# Side-chain chemistry at a nanobody interface with a bacterial SDR family oxidoreductase

The target is an SDR family NAD(P)-dependent oxidoreductase from Bacteria; the sequence shown may be one domain of it.

Target sequence: MFTSIAGRAVVVTGGSRGIGKGIAAVFACNGARVLITGRSEQDLAATAEELGVSYLAADVASKADCQLVAGCAADRLGGIDVLCANAGIFPDTRLADITEEDIDHVLGTNLKVTILSVQACLPLLARSGRGRVILTSSITGPITGYPGWTHYGASKAGQLGFMLPESPEAVS

Starting nanobody sequence: EVQLVESGGGLVQAGGSLRLSCAASGSISSISIMGWYRQAPGKQRVVVASITSDDNTYYSNSVKGRFTISRDNAKNTVYLQMNSLKPEDTAVYYCWLYDPDGNSYWGQGTQVTVSS

Every structure and every change in binding described here is the output of a computational model, not an experimental observation. Residues are numbered sequentially along each chain, not by an antibody scheme.

## CDR2 and CDR3 against the helical surface

The first mutant carries T52N/Y58I/Y98H. In the parent, here the starting nanobody, T52 in CDR2 packs on target A64. Y58, also in CDR2, packs on target L56 and L68 and hydrogen-bonds to the backbone of A57. Y98 in CDR3 packs on target A70 and G71. If T52N/Y58I/Y98H is introduced into the binder, binding to the target is predicted to weaken greatly, and the parent is unchanged. The model gives no reliable placement for the mutant, so its new contacts cannot be read. A plausible reason is the loss of the Y58 ring and hydroxyl, since isoleucine can pack but cannot hydrogen-bond through its side chain. The three mutations are not separated.

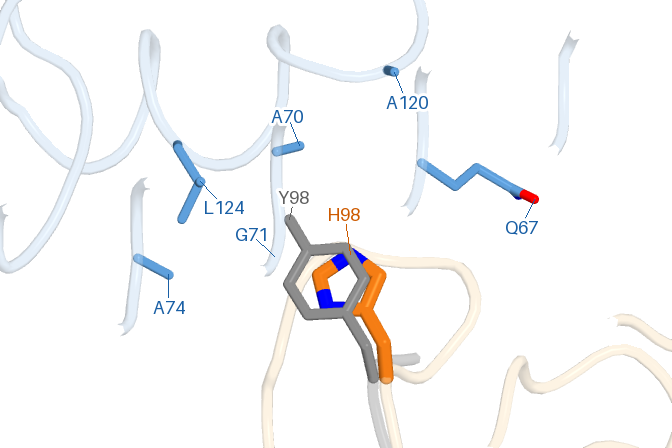
Close-up of Y98H laid onto the parent's pose, near target A70 and G71, with the old side chain in gray, the new one in orange and the target's residues in blue. Only one of the repeated predictions is pictured each time, with dashes for its possible hydrogen bonds; only those that persist from model to model count as bonds in the text.

The next mutant, S50P/Y58L, stays within CDR2. S50 only grazes target L68 in the parent, whereas Y58 makes the packing and hydrogen-bonding contacts already described. The S50P/Y58L variant is predicted to bind far more weakly than the parent, which is retained. Again the modelled complex is too uncertain to show what P50 and L58 touch. Leucine keeps some greasy bulk but loses the tyrosine's polar group, which may contribute; proline could equally disturb the loop.

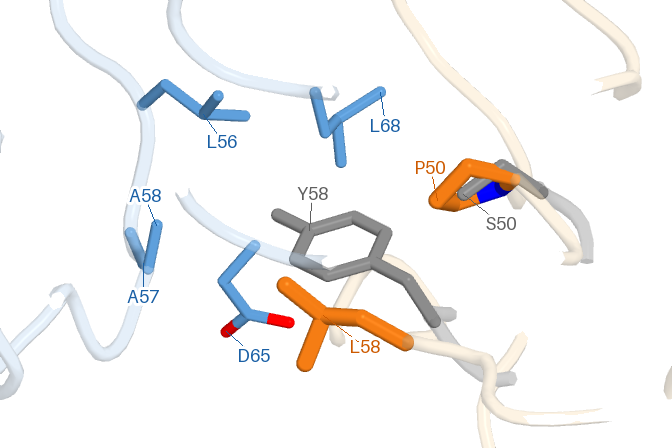
Close-up of S50P and Y58L laid onto the parent's pose, near target L56, A57 and L68.

S53D/N56S changes two further CDR2 residues. S53 has no steady target contact in the parent, and N56 lies only at the margin of target A64. For the binder in complex with the target, S53D/N56S is predicted to be an affinity-enhancing change, and both mutations are carried into the new parent. D53 still has no steady contact and S56 remains at the edge of A64, while the binder's I33 in CDR1 now packs on target L68. These contacts do not clearly explain the gain, nor do they divide it between the two mutations.

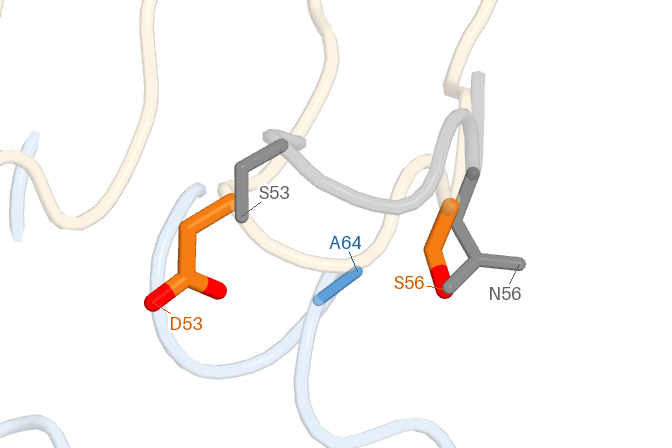
Close-up of S53D and N56S, with target A64.

## The CDR3 tip and its neighbors

N103D/S104N alters adjacent residues in CDR3. In the parent, N103 hydrogen-bonds to target R127 and S104 lightly touches target A74. Binding of the target by this binder after N103D/S104N is predicted to deteriorate sharply, so the parent stands. No trustworthy pose shows the replacement contacts. An aspartate near an arginine might look favorable on charge alone, so the known contacts leave this result unexplained.

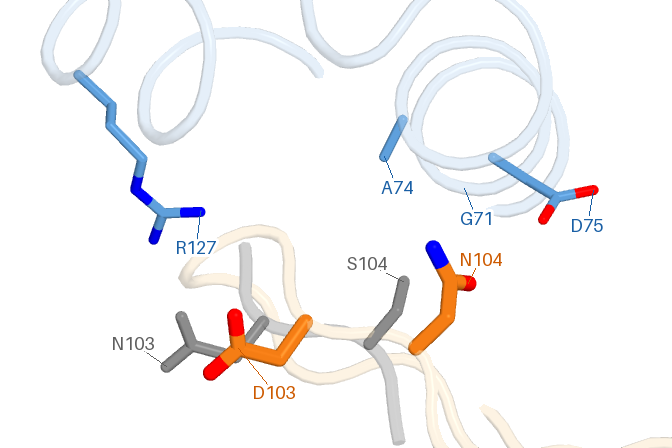
Close-up of N103D and S104N, near target G71, A74 and R127.

T52K/N103D pairs a CDR2 mutation with the same change at position 103. T52 packs on target A64, and N103 hydrogen-bonds to target R127. If T52K/N103D is introduced into the binder, binding to the target is predicted to weaken greatly; neither mutation is kept. The position of the mutant on the target is unresolved. The long, charged lysine may suit the space beside A64 less well than the small, neutral threonine, but N103D is present too and the effects cannot be divided.

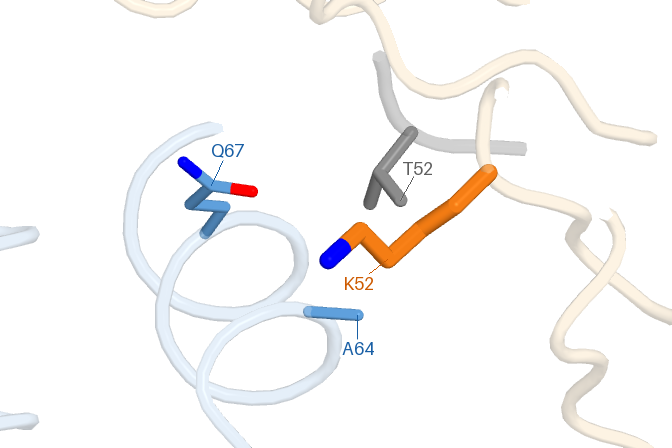
Close-up of T52K, near target A64 and Q67.

I33Y/T52I/S104N spans all three CDRs. In the parent, I33 packs on target L68, T52 packs on target A64, and S104 makes slight contact with target A74. The I33Y/T52I/S104N variant is predicted to bind far more weakly than the parent, which again carries forward unchanged. With no dependable model of the complex, the new contacts remain unknown. The added bulk of Y33 next to L68 is one possible cause, though the other two mutations may share the loss.

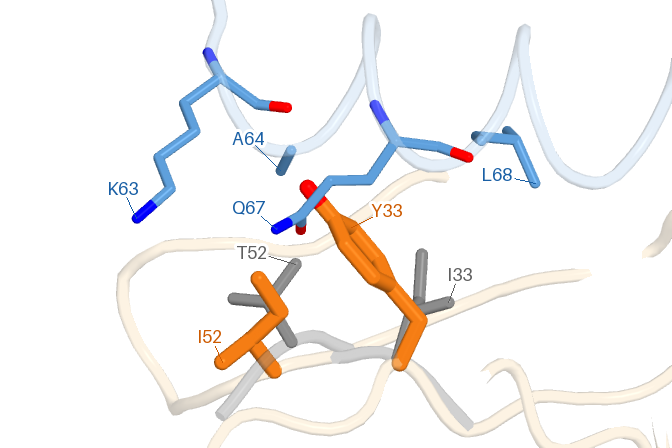
Close-up of I33Y and T52I laid onto the parent's pose, near target A64 and L68.

## Position 58 and the surrounding contacts

S56D/Y58L/D101R combines two CDR2 mutations with one in CDR3. S56 sits at the margin of target A64. Y58 packs on target L68 and hydrogen-bonds to the backbone of A57, while the backbone of D101 hydrogen-bonds to target R127. For the binder in complex with the target, S56D/Y58L/D101R is predicted to be an affinity-reducing change, and the parent is kept. L58 now packs on target A64 and D65, D56 stays marginal, and R101 preserves the backbone hydrogen bond. I33 packs on target Q67 and W106 gains a hydrogen bond to target D75, but R45 loses its salt bridge with D75 and N61 its hydrogen bond to target E41. The lost polar contacts, including that of Y58, probably outweigh the gains.

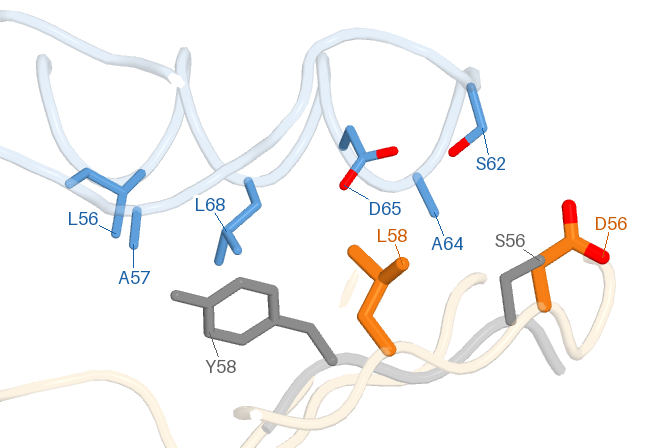
Close-up of S56D and Y58L, near target A64, D65 and L68.

Y58L/Y98H changes one tyrosine in CDR2 and one in CDR3. Y58 contacts target L68 and the backbone of A57; Y98 packs on target A70 and G71. Binding of the target by this binder after Y58L/Y98H is predicted to deteriorate sharply, leaving the parent in place. The prediction does not fix how the mutant sits. Histidine is smaller and more polar than tyrosine, which may suit A70 and G71 poorly, but the contribution of Y58L is not isolated.

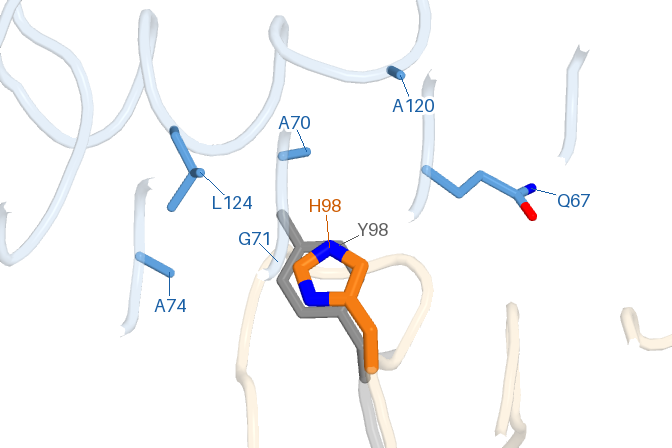
Close-up of Y98H, near target A70, G71 and A120.

S104N is tested alone in CDR3, where S104 has only a light contact with target A74. If S104N is introduced into the binder, binding to the target is predicted to weaken, and the parent retains serine. The modelled N104 side chain gains a hydrogen bond to the backbone of target G71. That extra contact does not explain a weaker prediction; a cost elsewhere is possible but not visible.

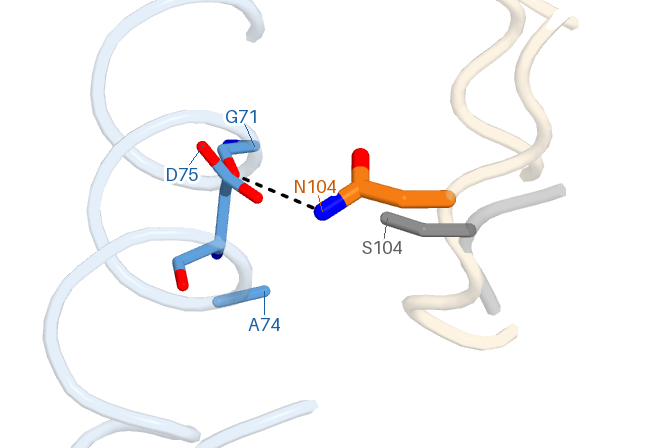
Close-up of S104N, near target G71 and A74.

S50H/Y58L returns to CDR2. S50 barely reaches target L68, while Y58 packs there and hydrogen-bonds to the backbone of A57. The S50H/Y58L variant is predicted to bind far more weakly than the parent, which does not change. The contacts of H50 and L58 cannot be assigned with confidence. The loss of Y58's polar group is again a possible factor, although the larger side chain at position 50 may matter as well.

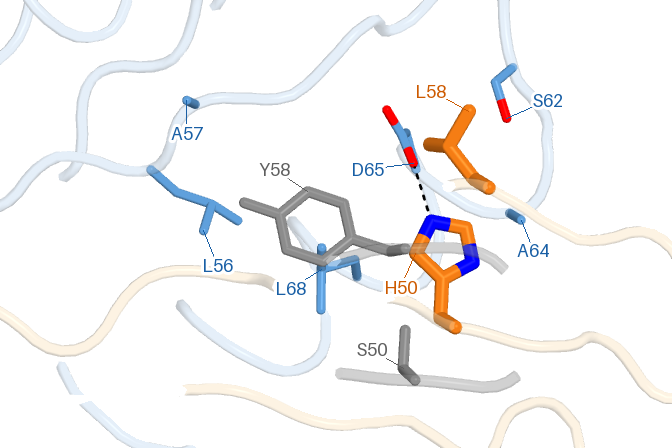
Close-up of S50H and Y58L, near target A57, D65 and L68.

I33A/Y58H/S104N touches all three CDRs. I33 packs on target L68, Y58 contacts L68 and the backbone of A57, and S104 lies lightly against target A74. For the binder in complex with the target, I33A/Y58H/S104N is predicted to be an affinity-enhancing change, and all three mutations enter the new parent. H58 hydrogen-bonds to target D65 and packs on D65 and L68. A33 packs on target Q67, and N104 hydrogen-bonds to the backbone of target G71 while packing on it. Binder Y37 and S50 now pack on L68, and T52 packs on target K63. N61 loses its hydrogen bond to target E41, and W96 its packing on G71. The polar pairing of H58 with acidic D65 may help. S104N alone is predicted to weaken the earlier parent, so the gain depends on I33A, Y58H or the combination.

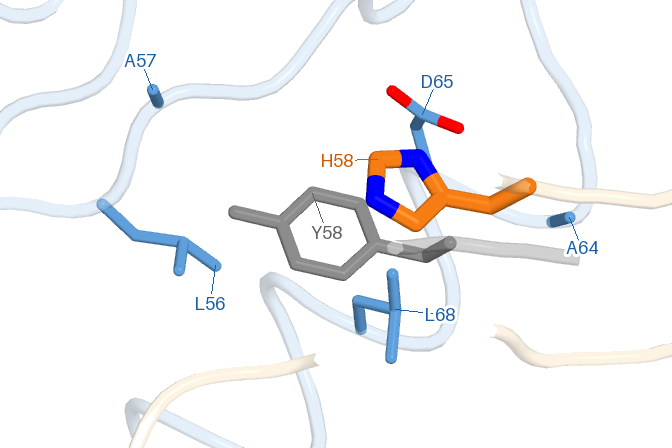
Close-up of Y58H, near target A57, D65 and L68.

## The CDR2 turn and the CDR3 aromatic residues

T52D/D54E/P100G modifies CDR2 and CDR3. In the new parent, T52 packs on target K63 and A64, D54 packs on K63 and forms a salt bridge with it, and P100 makes marginal contact with target P123. Binding of the target by this binder after T52D/D54E/P100G is predicted to deteriorate, so none of these mutations is retained. D52 keeps A64 but no longer packs on K63. E54 preserves both the packing and the salt bridge, and G100 still only skims P123. The reduced contact at position 52 may contribute, but the three mutations are not separated.

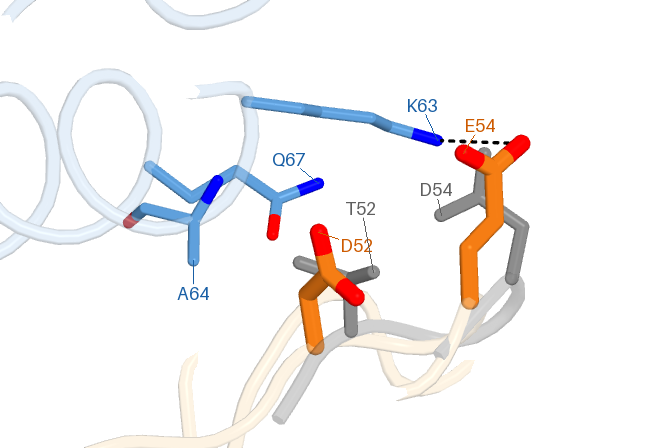
Close-up of T52D and D54E, near target K63 and A64.

Y98N/N104D replaces two CDR3 residues. Y98 packs on target A70 and G71 and its side chain hydrogen-bonds to the backbone of A120; N104 packs on G71 and hydrogen-bonds to its backbone. If Y98N/N104D is introduced into the binder, binding to the target is predicted to weaken greatly, and the parent remains. The mutant's placement is too uncertain for a contact comparison. Asparagine has no aromatic ring to cover A70 and G71, a likely disadvantage, but N104D may also contribute.

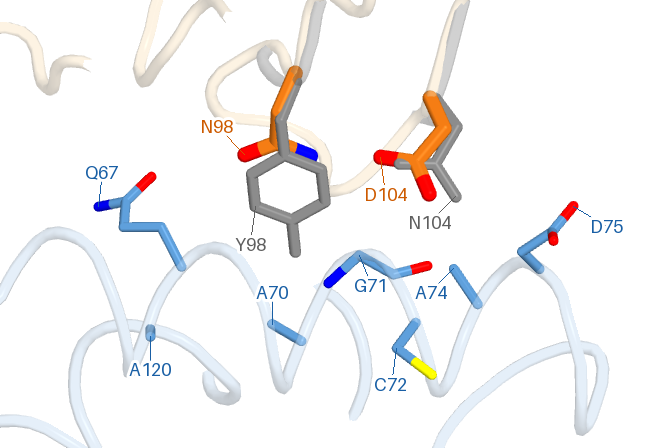
Close-up of Y98N and N104D laid onto the parent's pose, near target A70, G71 and A120.

Y98S tests position 98 by itself, replacing the tyrosine that packs on target A70 and G71 and hydrogen-bonds to the backbone of A120. The Y98S variant is predicted to bind far more weakly than the parent, which keeps its tyrosine. No reliable interface emerges for S98. Here the loss belongs to this one mutation: serine retains a hydroxyl but lacks the ring, suggesting that aromatic packing is important.

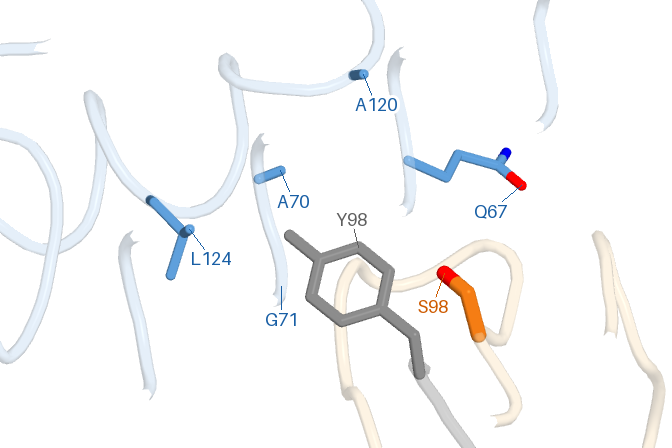
Close-up of Y98S, near target A70, G71 and A120.

W96T also stands alone in CDR3, where W96 packs on target L68. For the binder in complex with the target, W96T is predicted to be a strongly affinity-reducing change, and tryptophan stays in the parent. T96 has only slight contact with L68. Y98 gains packing on target L124 and W106 gains a hydrogen bond to target D75, yet neither appears to compensate. The small threonine probably leaves the hydrophobic leucine poorly covered.

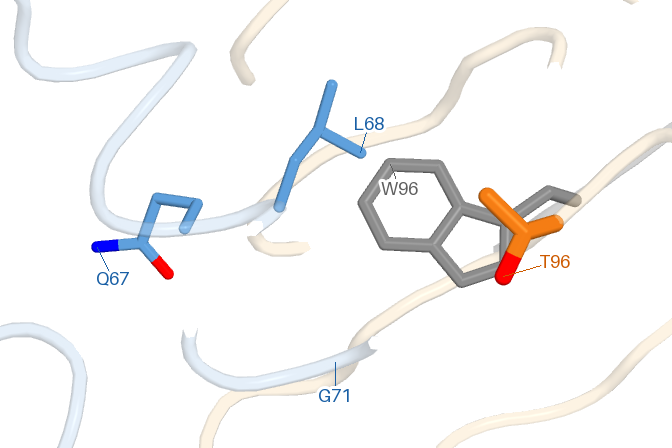
Close-up of W96T, near target L68 and G71.

D54Q/S56R/P100R changes the charge of the binding loops. D54 packs on target K63 and forms a salt bridge with it, S56 hydrogen-bonds to the backbone of target A64, and P100 lies at the edge of target P123. Binding of the target by this binder after D54Q/S56R/P100R is predicted to deteriorate sharply, and the parent is left as it was. The new side chains cannot be placed reliably. Removing the negative charge opposite K63 while adding two positive ones is a plausible cause, but the mutations are not tested separately.

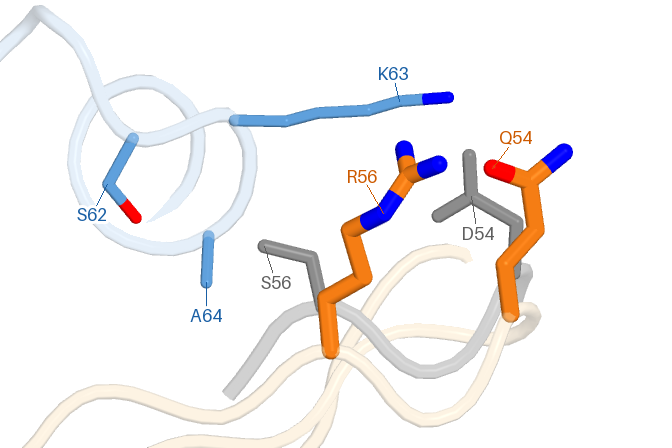
Close-up of D54Q and S56R, near target K63 and A64.

D54W isolates position 54, whose aspartate packs on and forms a salt bridge with target K63. If D54W is introduced into the binder, binding to the target is predicted to weaken greatly; D54 therefore remains. W54 still packs on K63 but cannot form the salt bridge, and neighboring D53 loses its own salt bridge with the same lysine. The likely reason is that packing does not replace the lost charge pairing.

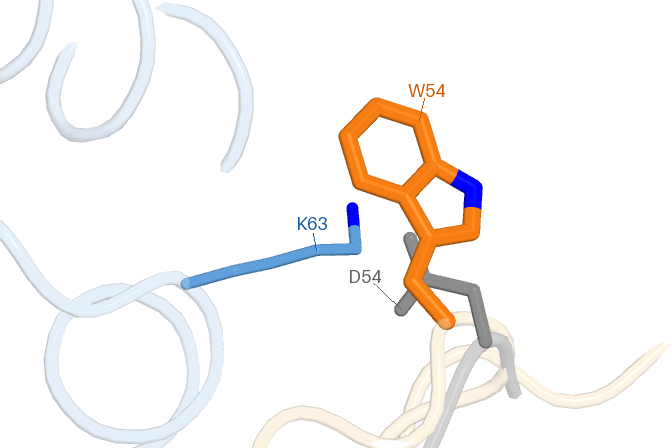
Close-up of D54W, with target K63.

Y98F removes only the hydroxyl from the CDR3 tyrosine that packs on target A70 and G71 and hydrogen-bonds to the backbone of A120. The Y98F variant is predicted to bind more tightly than the parent, and the mutation is adopted. F98 packs on target Q67, A70 and G71. The hydrogen bond to A120 disappears, as does the salt bridge between binder R45 and target D75. The more hydrophobic ring probably suits this surface well enough to offset those losses.

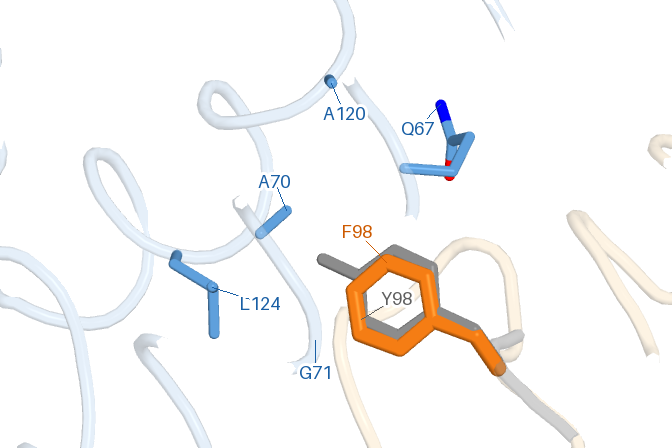
Close-up of Y98F, near target Q67, A70 and G71.

## The final interface

The Y98F mutant is the best design overall, with binding predicted to be far stronger than that of the starting nanobody. It combines I33A, S53D, N56S, Y58H, Y98F and S104N.

Final nanobody sequence: EVQLVESGGGLVQAGGSLRLSCAASGSISSISAMGWYRQAPGKQRVVVASITDDDSTHYSNSVKGRFTISRDNAKNTVYLQMNSLKPEDTAVYYCWLFDPDGNNYWGQGTQVTVSS

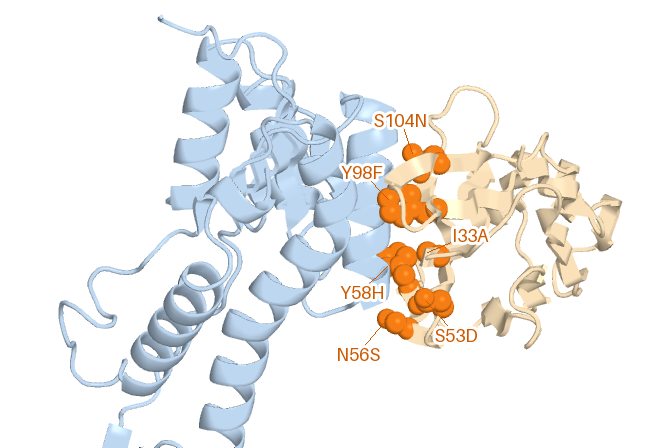
The whole final complex, with the target in pale blue, the binder in pale orange and the side chains that differ from the start as orange spheres.

## What this target wants from a binder

The predictions favor a hydrophobic, aromatic center in CDR3. W96 should remain large enough to cover target L68, as W96T alone brings a large predicted loss. At position 98, phenylalanine is favored over tyrosine against target Q67, A70 and G71. Serine fares badly there by itself, while histidine and asparagine appear only in losing combinations.

Around target K63, the predictions favor negative charge. D54 is the clearest case, because even a tryptophan that still packs on the lysine is a poor replacement. D53 also pairs with K63 in the final model, although its benefit was never separated from that of N56S. Adding positive charge nearby is best avoided, with the caution that no added lysine or arginine was tested alone.

At position 58, a side chain that combines packing with polar contact looks most suitable. Histidine reaches target D65 and L68 within an improved combination; leucine and isoleucine occur only in weaker ones. Small, neutral T52 is the prudent choice beside K63 and A64, since every mutant that changes it is predicted to be weaker, though never through that change alone.

N103 is best kept for its hydrogen bond to target R127, since both mutants carrying N103D are predicted to lose heavily, each alongside another mutation. N104 depends on context: alone it is predicted to weaken an earlier parent, yet it belongs to the final design. The backbone contacts of D101 and G102 with R127 also merit preservation. The broader lesson the predictions favor is to match hydrophobic surface with aromatic bulk and K63 with acid, and not to assume that one more hydrogen bond will improve the predicted affinity.